Designing a minibinder for an ASCH domain protein

The site on this ASCH domain-containing protein from Paeniclostridium sordellii posed a problem of mixed chemistry. Basic side chains, acidic side chains, hydrophobic groups and exposed backbone lay close together. A binder had to cover the greasy parts while supplying partners for the polar groups it shielded from water.

Target sequence: MKHIMHLKNDYFNLIDKNLKSIELRIYDQKRRLISVGDNIEFVNSLDAKTSILVEVTNIEIFRSFKDLIEHTDKKLLGWAHLSEDTILDKLREIYSIDDENKFGVVKITFKKIER

Starting binder, a helical protein of 94 residues: GELSEEELEEKLKEEFKQRVLNVLRKKLDEAMEEIKREFPESERAKKLRQRLKEEVKEVLKAAAKFEEENKKFITPEFVEEVKDILEDEIGSMV

Modelled complex:
């Protein structure tokens, strides 16, 4: 199954450079459709004609972003330069604690499709 | 090969969508900075989603007012697609 996700250019470029191989999201209804072996097409927000096709290699569900981050190499998120506390602060600006508690969170691991 | 009328209309709709998205991206970046200054961390995500809904409505209303031809592209499905794209991009900070 193929899923489409739009990304801001900076994070799109990290995937393109093989520096980011993990994506975090609230485990909402849309993310619950993603399974290991599915494809994701990441579309660049600056240029909708450019995209990267990846294969989902692992799906892990956590009760909180804090728990997820404690079990994740920050470099693979693209946040090698940020402390855990800074990462969690950024996530709170984007996702409410109510949604996190209601849905949980998902760690999506992927690799670029070669050819 | 020349584009069929259907293909031309899809191209025009896509170009309209990209222009709308670019305006909204700028407005959401500005809104994010305002929300950081005005609200505590615990409220920011909800305020951002409230602002997203309002900005989508206002930008599309203005686009329809500026050019009548835009109204044909502004369907409920189009509105939801624009919101979904912006939601994805908000989430791509991680």
């Amino acid at each position: 199954m193929k899923h489409i996700m739009h990304l801001k250019n900076d994070y799109f470029n990290l995937i393109d450079k093989n520096l980011k191989s993990i994506e975090l999201r609230i485990y909402d209804q849309k993310r619950r459709l993603i399974s290991v072996g599915d494809n994701i097409e990441f579309v660049n927000s600056l240029d909708a004609k450019t995209s990267i096709l990846v294969e989902v290699t692992n799906i892990e569900i956590f009760r909180s972003f804090k728990d997820l981050i404690e079990h994740t190499d920050k470099k693979l998120l693209g946040w090698a330069h940020l402390s855990e506390d800074t990462i969690l602060d950024k996530l709170r600006e984007i996702y409410s604690i109510d949604d996190e508690n209601k849905f949980g969170v998902v760690k999506i691991t992927f690799k670029k499709i070669e050819r | 090969g020349e584009l069929s009328e259907e293909e031309l209309e899809e191209k025009l709709k896509e170009e309209f969508k990209q222009r709308v998205l670019n305006v909204l991206r700028k407005k959401l970046d500005e809104a994010m900075e305002e929300i950081k200054r005005e609200f505590p961390e615990s409220e920011r995500a909800k305020k951002l989603r409230q602002r997203l809904k309002e900005e989508v409505k206002e930008v599309l209303k203005a686009a329809a007012k500026f050019e009548e031809e835009n109204k044909k592209f502004i369907t409920p499905e189009f509105v939801e697609e624009v919101k979904d794209i912006l939601e994805d991009e908000i989430g791509s900070m991680v």

Every structure and binding outcome here was computed, and none was measured. Each new design was made from the best one so far, called the working design, and compared with it.

1. R to K at position 44, together with G to L at position 91, was predicted to hinder binding. The binder's R44, in helix 2, had packed against target E93 and formed a salt bridge with it, whereas lysine only grazed it. In helix 4, the new leucine packed on target L24, R25 and Y95, but the binder's D29 lost its salt bridge to target K8. Either the shorter basic side chain or the added bulk could have been responsible, and neither was kept.

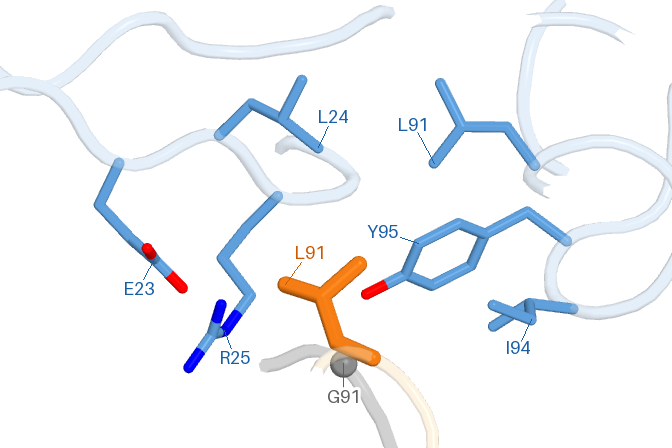
G to L at position 91 is shown near target R25 and Y95, with the old residue in gray, the new in orange and the target's residues in blue. Here and below, any dashes link polar atoms that lie close in one sampled model; a bond that most other predictions lack is treated as absent in the text.

2. According to the prediction, the variant with E to L at position 41 and S to P at position 42 bound better than the working design. In helix 2, E41 had packed on target R92 but sat near the like charge of target D89. Leucine removed that repulsion and packed on target D89, R92 and E93, a reminder that charged residues also offer nonpolar carbon. Position 42 made no lasting contact either way, though a contribution from proline could not be excluded. Both substitutions were carried forward.

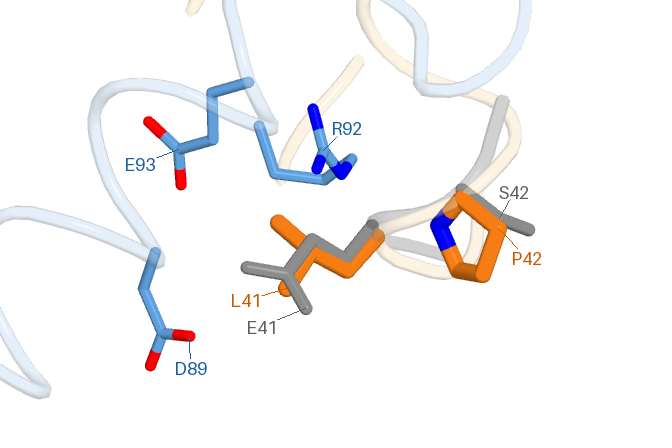
E to L at position 41 and S to P at position 42 are shown with target D89, R92 and E93.

3. From what the model said, R to I at position 49 likely diminished binding greatly. The binder's R49 had reached from helix 2 to hydrogen-bond with the backbone of target I94. Isoleucine is short and has no side-chain donor, and the variant could not be placed reliably on the target. This suggested that the arginine was an important anchor, and it was retained.

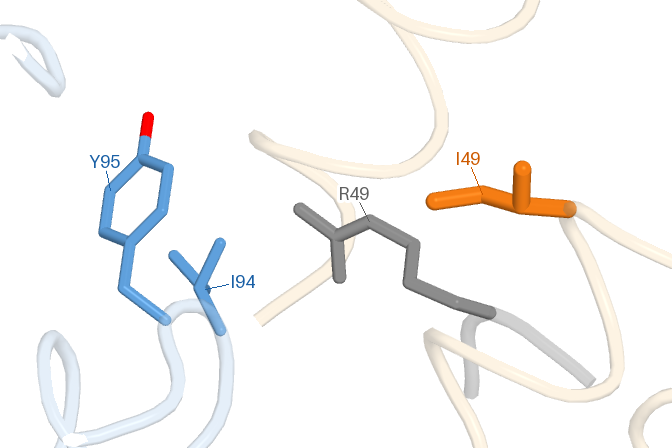
R to I at position 49 is shown with target I94 and Y95.

4. With A to V at position 64, predicted binding was roughly maintained. Neither residue at this helix 2 position made steady contact with the target, so the extra carbon had nothing there to pack against. The working design kept alanine.

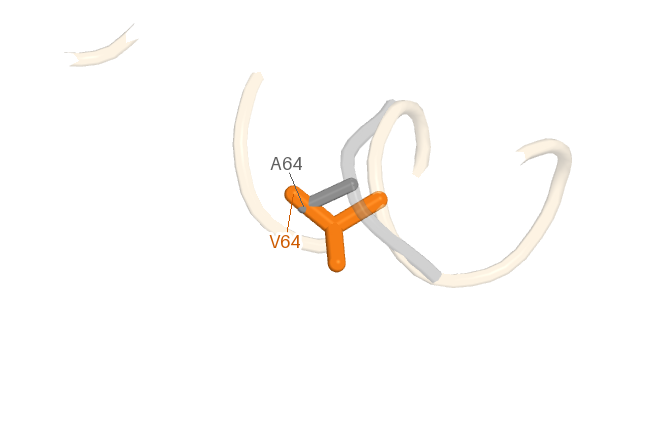
A to V at position 64 is shown, with no target residue near enough to draw.

5. Carrying R to Y at position 25 and R to T at position 49, the modelled complex appeared far less stable than the working design. The binder's R25, in helix 1, had packed on target S45 and hydrogen-bonded to its backbone, while R49 had bonded to the backbone of target I94. Without these arginines, no dependable bound arrangement emerged. Since replacing R49 alone had already been damaging, this rejected pair said little about tyrosine at 25.

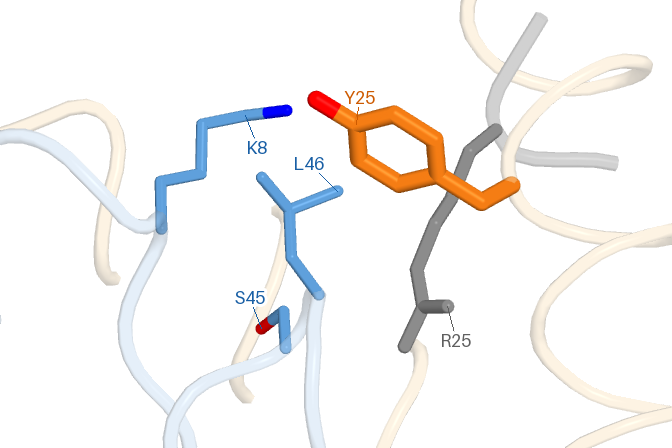
R to Y at position 25 is shown with target K8, S45 and L46.

6. For this binder, I to S at position 85 with V to I at position 94 was expected to weaken binding. Serine in helix 4 still packed on target H6, though with less nonpolar surface to offer. At the binder's tail, isoleucine kept valine's packing on target W79, K90, L91 and I94 and its backbone hydrogen bond to Y11, but lost the one to W79. Either change might have explained the decline, and both were dropped.

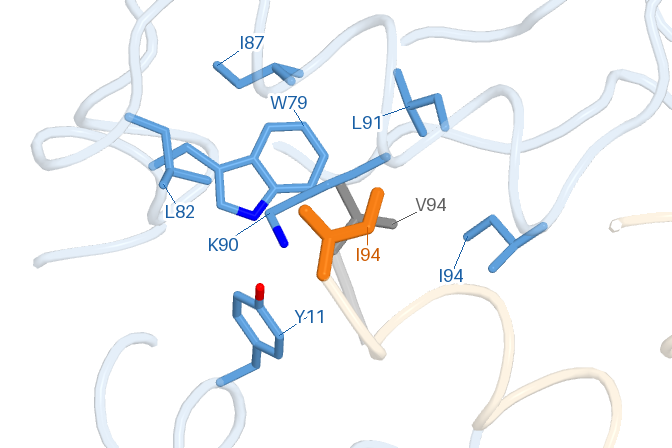
V to I at position 94 is shown among target Y11, W79, K90, L91 and I94.

7. The variant with R to Y at position 44 and I to N at position 85 was predicted to bind much worse than the working design. Tyrosine could not reproduce the salt bridge to target E93, and asparagine put a polar amide where isoleucine had rested on target H6. The model found no convincing placement for this binder. Disturbing both helices at once left the cause unresolved, and the pair was discarded.

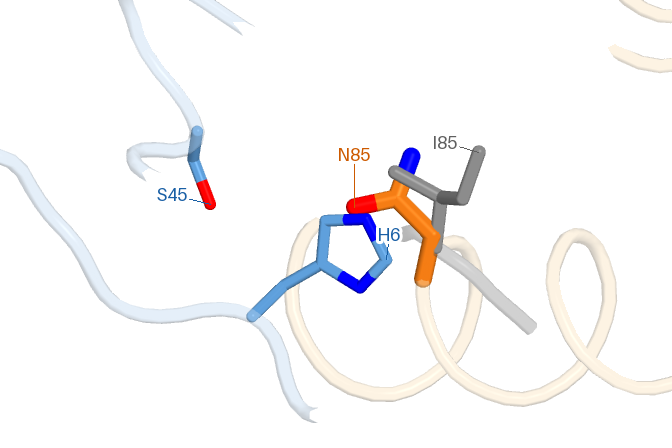
I to N at position 85 is shown with target H6 and S45.

8. In the model, E to Q at position 87 likely caused a large loss of binding. The binder's E87, in helix 4, had only brushed target R25, and glutamine made no steady contact. Elsewhere, the binder's K46 lost its hold on target S96 and D98, and its D88 stopped packing on target M5. So faint a direct contact did not explain the size of the effect, although the negative charge may have helped at a distance. Glutamate stayed.

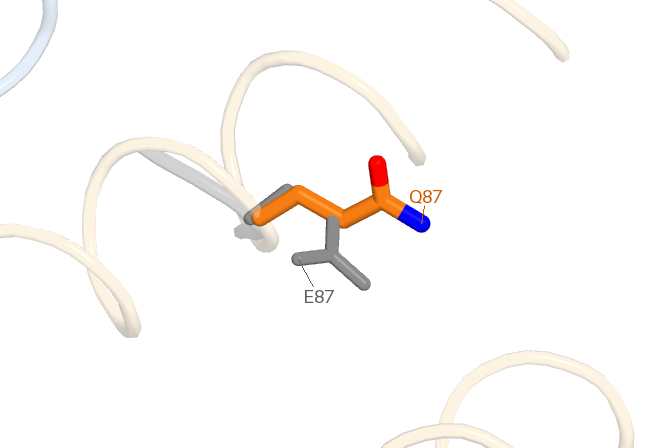
E to Q at position 87 is shown, with no target residue within drawing range.

9. With D to T at position 88, binding was presumably much reduced, and the predicted docking became uncertain. From helix 4, the binder's D88 had formed salt bridges with target R25, K30 and R31 and hydrogen-bonded to the backbone of target H6. Threonine is similar in size but neutral and branched. It probably left that basic cluster without its central counter-charge, so aspartate was retained.

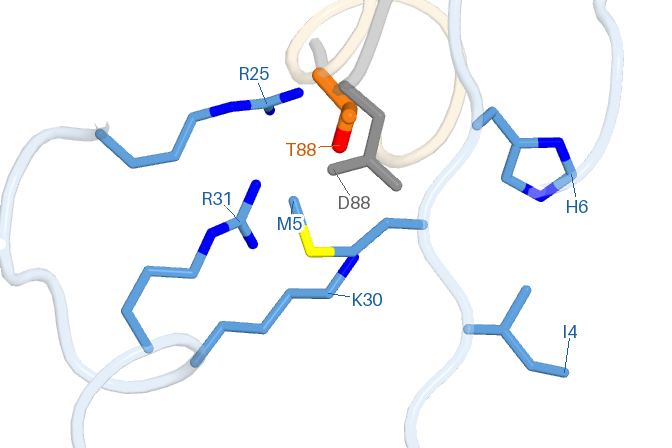
D to T at position 88 is shown, laid onto the earlier design's pose, with target H6, R25, K30 and R31.

10. Carrying E to P at position 69, the computed complex appeared more stable than the working design. This helix 3 position had no steady target contact before or after, and the only change noted was that the binder's V94 stopped packing on target W79. The contacts therefore did not explain the gain. Proline restricts the backbone and may have steadied the binder's own shape. It joined the working design.

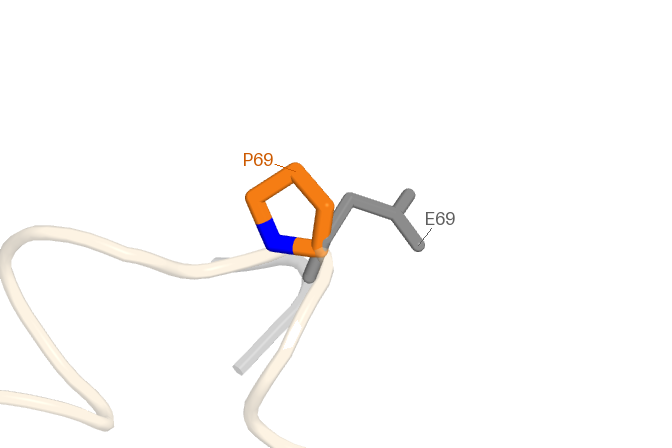
E to P at position 69 is shown, with no target residue close enough to include.

11. R to N at position 44, combined with R to M at position 49, was predicted to hinder binding severely. Asparagine still packed on target E93 but formed no salt bridge. Methionine scarcely reached target I94 and lost the hydrogen bond to its backbone. The binder's L41 also slipped off target R92 and E93. Helix 2 seemed to need the arginines' polar tips, though their separate roles could not be judged here. Neither substitution was kept.

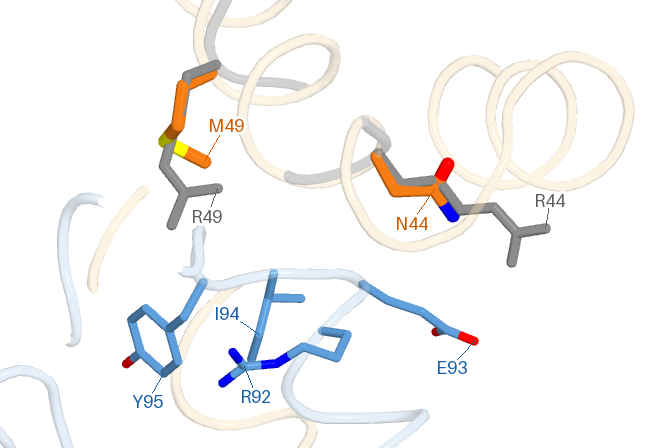
R to N at position 44 and R to M at position 49 are shown with target R92, E93, I94 and Y95.

12. According to the prediction, the L to K variant at position 41 bound worse than the working design. Lysine gained a salt bridge to target D89 but gave up leucine's packing across target D89, R92 and E93. An exposed ion pair competes with water and often yields little. Nonpolar coverage seemed to be worth more here than charge matching, and leucine remained.

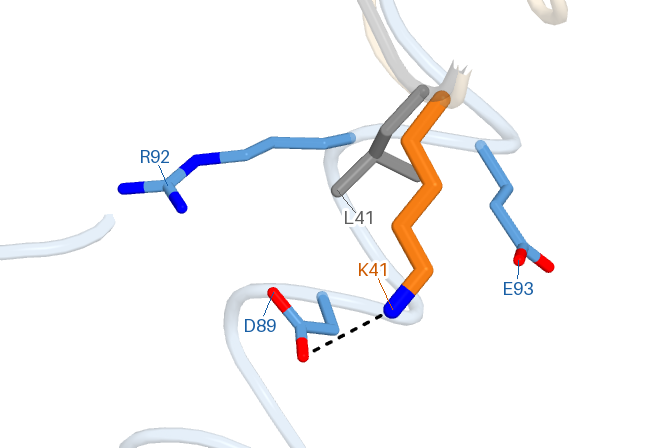
L to K at position 41 is shown with target D89, R92 and E93.

13. From what the model said, K to E at position 11 with F to V at position 66 likely diminished binding. These positions, in helices 1 and 2 respectively, made no steady target contact in either form, so the interface offered no explanation. Reversing a charge or shrinking an aromatic side chain may have unsettled the binder itself. Both were set aside.

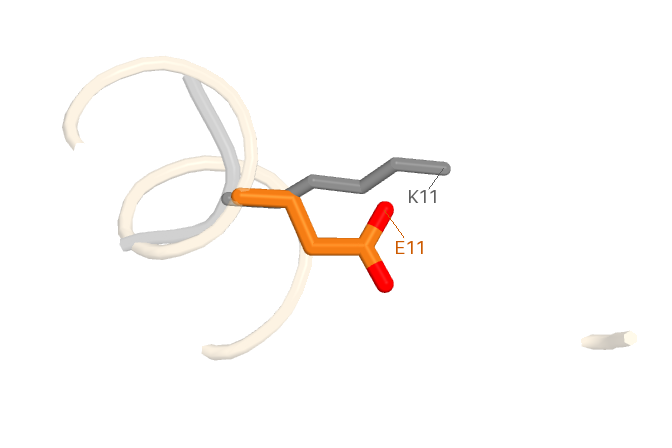
K to E at position 11 is shown, with no target residue near enough to appear.

14. With L to Y at position 48 and E to Q at position 89, predicted binding fell sharply. In helix 2, tyrosine touched target E93 as lightly as leucine had. In helix 4, E89 had packed on target H6, L7 and S45 and shared a backbone-to-backbone hydrogen bond with H6, whereas glutamine kept only the S45 packing. The binder's D29 also lost its salt bridge to target K8. These losses pointed toward position 89, but strain from the tyrosine remained possible. The pair was rejected.

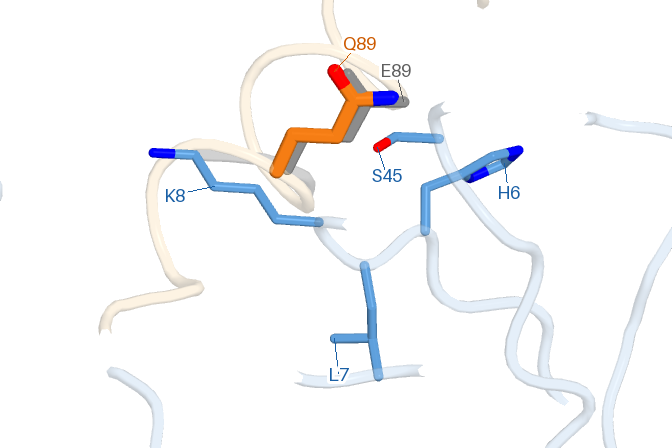
E to Q at position 89 is shown with target H6, L7, K8 and S45.

15. Carrying E to K at position 30 and A to G at position 45, the modelled complex appeared more stable than the working design. Position 30, in helix 1, had no steady target contact either way. In helix 2, A45 had packed on target I94, Y95 and S96, while glycine instead made a backbone-to-backbone hydrogen bond with target R92. The binder's R49 gained packing on target Y95, and its V94 on target L77. Losing the methyl group may have let the helix settle closer, though the charge reversal could also have helped. Both were carried forward.

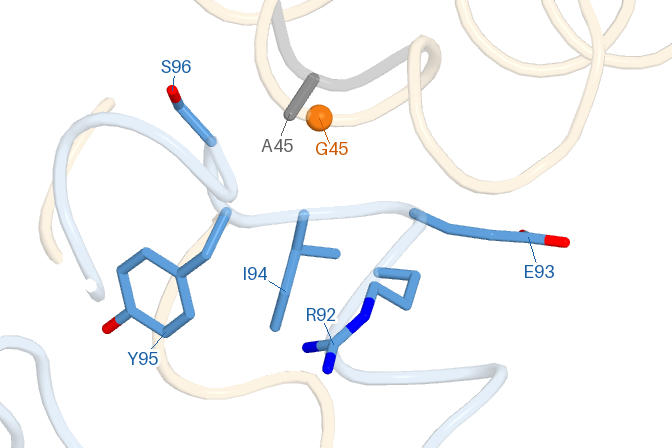
A to G at position 45 is shown with target R92, I94, Y95 and S96.

16. For this binder, L to P at position 41 with E to D at position 81 was predicted to hinder binding greatly. Proline packed only on target D89, losing leucine's contacts with target R92 and E93. Position 81, in helix 4, made no steady target contact with either acid. Reduced coverage at 41 was a plausible cause, although aspartate also favors helices less than glutamate does. Neither substitution was adopted.

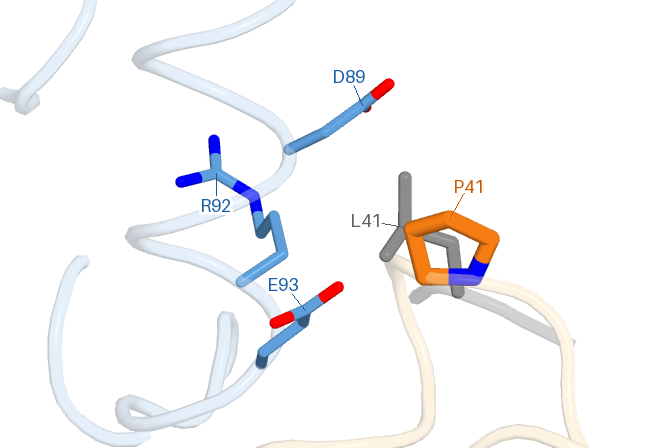
L to P at position 41 is shown with target D89, R92 and E93.

The best design overall was design 15, which carried K30, L41, P42, G45 and P69. It was predicted to bind far better than the starting binder, with a confidently modelled interface.

Final sequence: GELSEEELEEKLKEEFKQRVLNVLRKKLDKAMEEIKREFPLPERGKKLRQRLKEEVKEVLKAAAKFEEPNKKFITPEFVEEVKDILEDEIGSMV

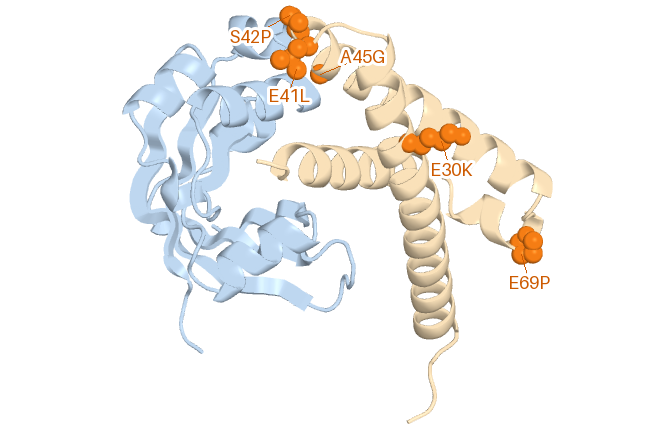
The whole final complex is shown with the target in pale blue, the binder in pale orange and the side chains that differ from the start as orange spheres.

For this target, the predictions favored an acidic helix 4, with D88 facing the target's R25, K30 and R31 and glutamate at 87, and probably at 89. On helix 2 they favored a long hydrogen-bond donor, R49, for the backbone of target I94, and leucine's nonpolar coverage at 41. Evidence from paired substitutions also supported R44 against target E93, glycine at 45, and hydrophobic I85 and V94. The binder's R25 and D29 completed the modelled interface at target S45 and K8. The changes to avoid were neutralizing those helix 4 acids, replacing the helix 2 arginines, and trading packing at 41 for charge.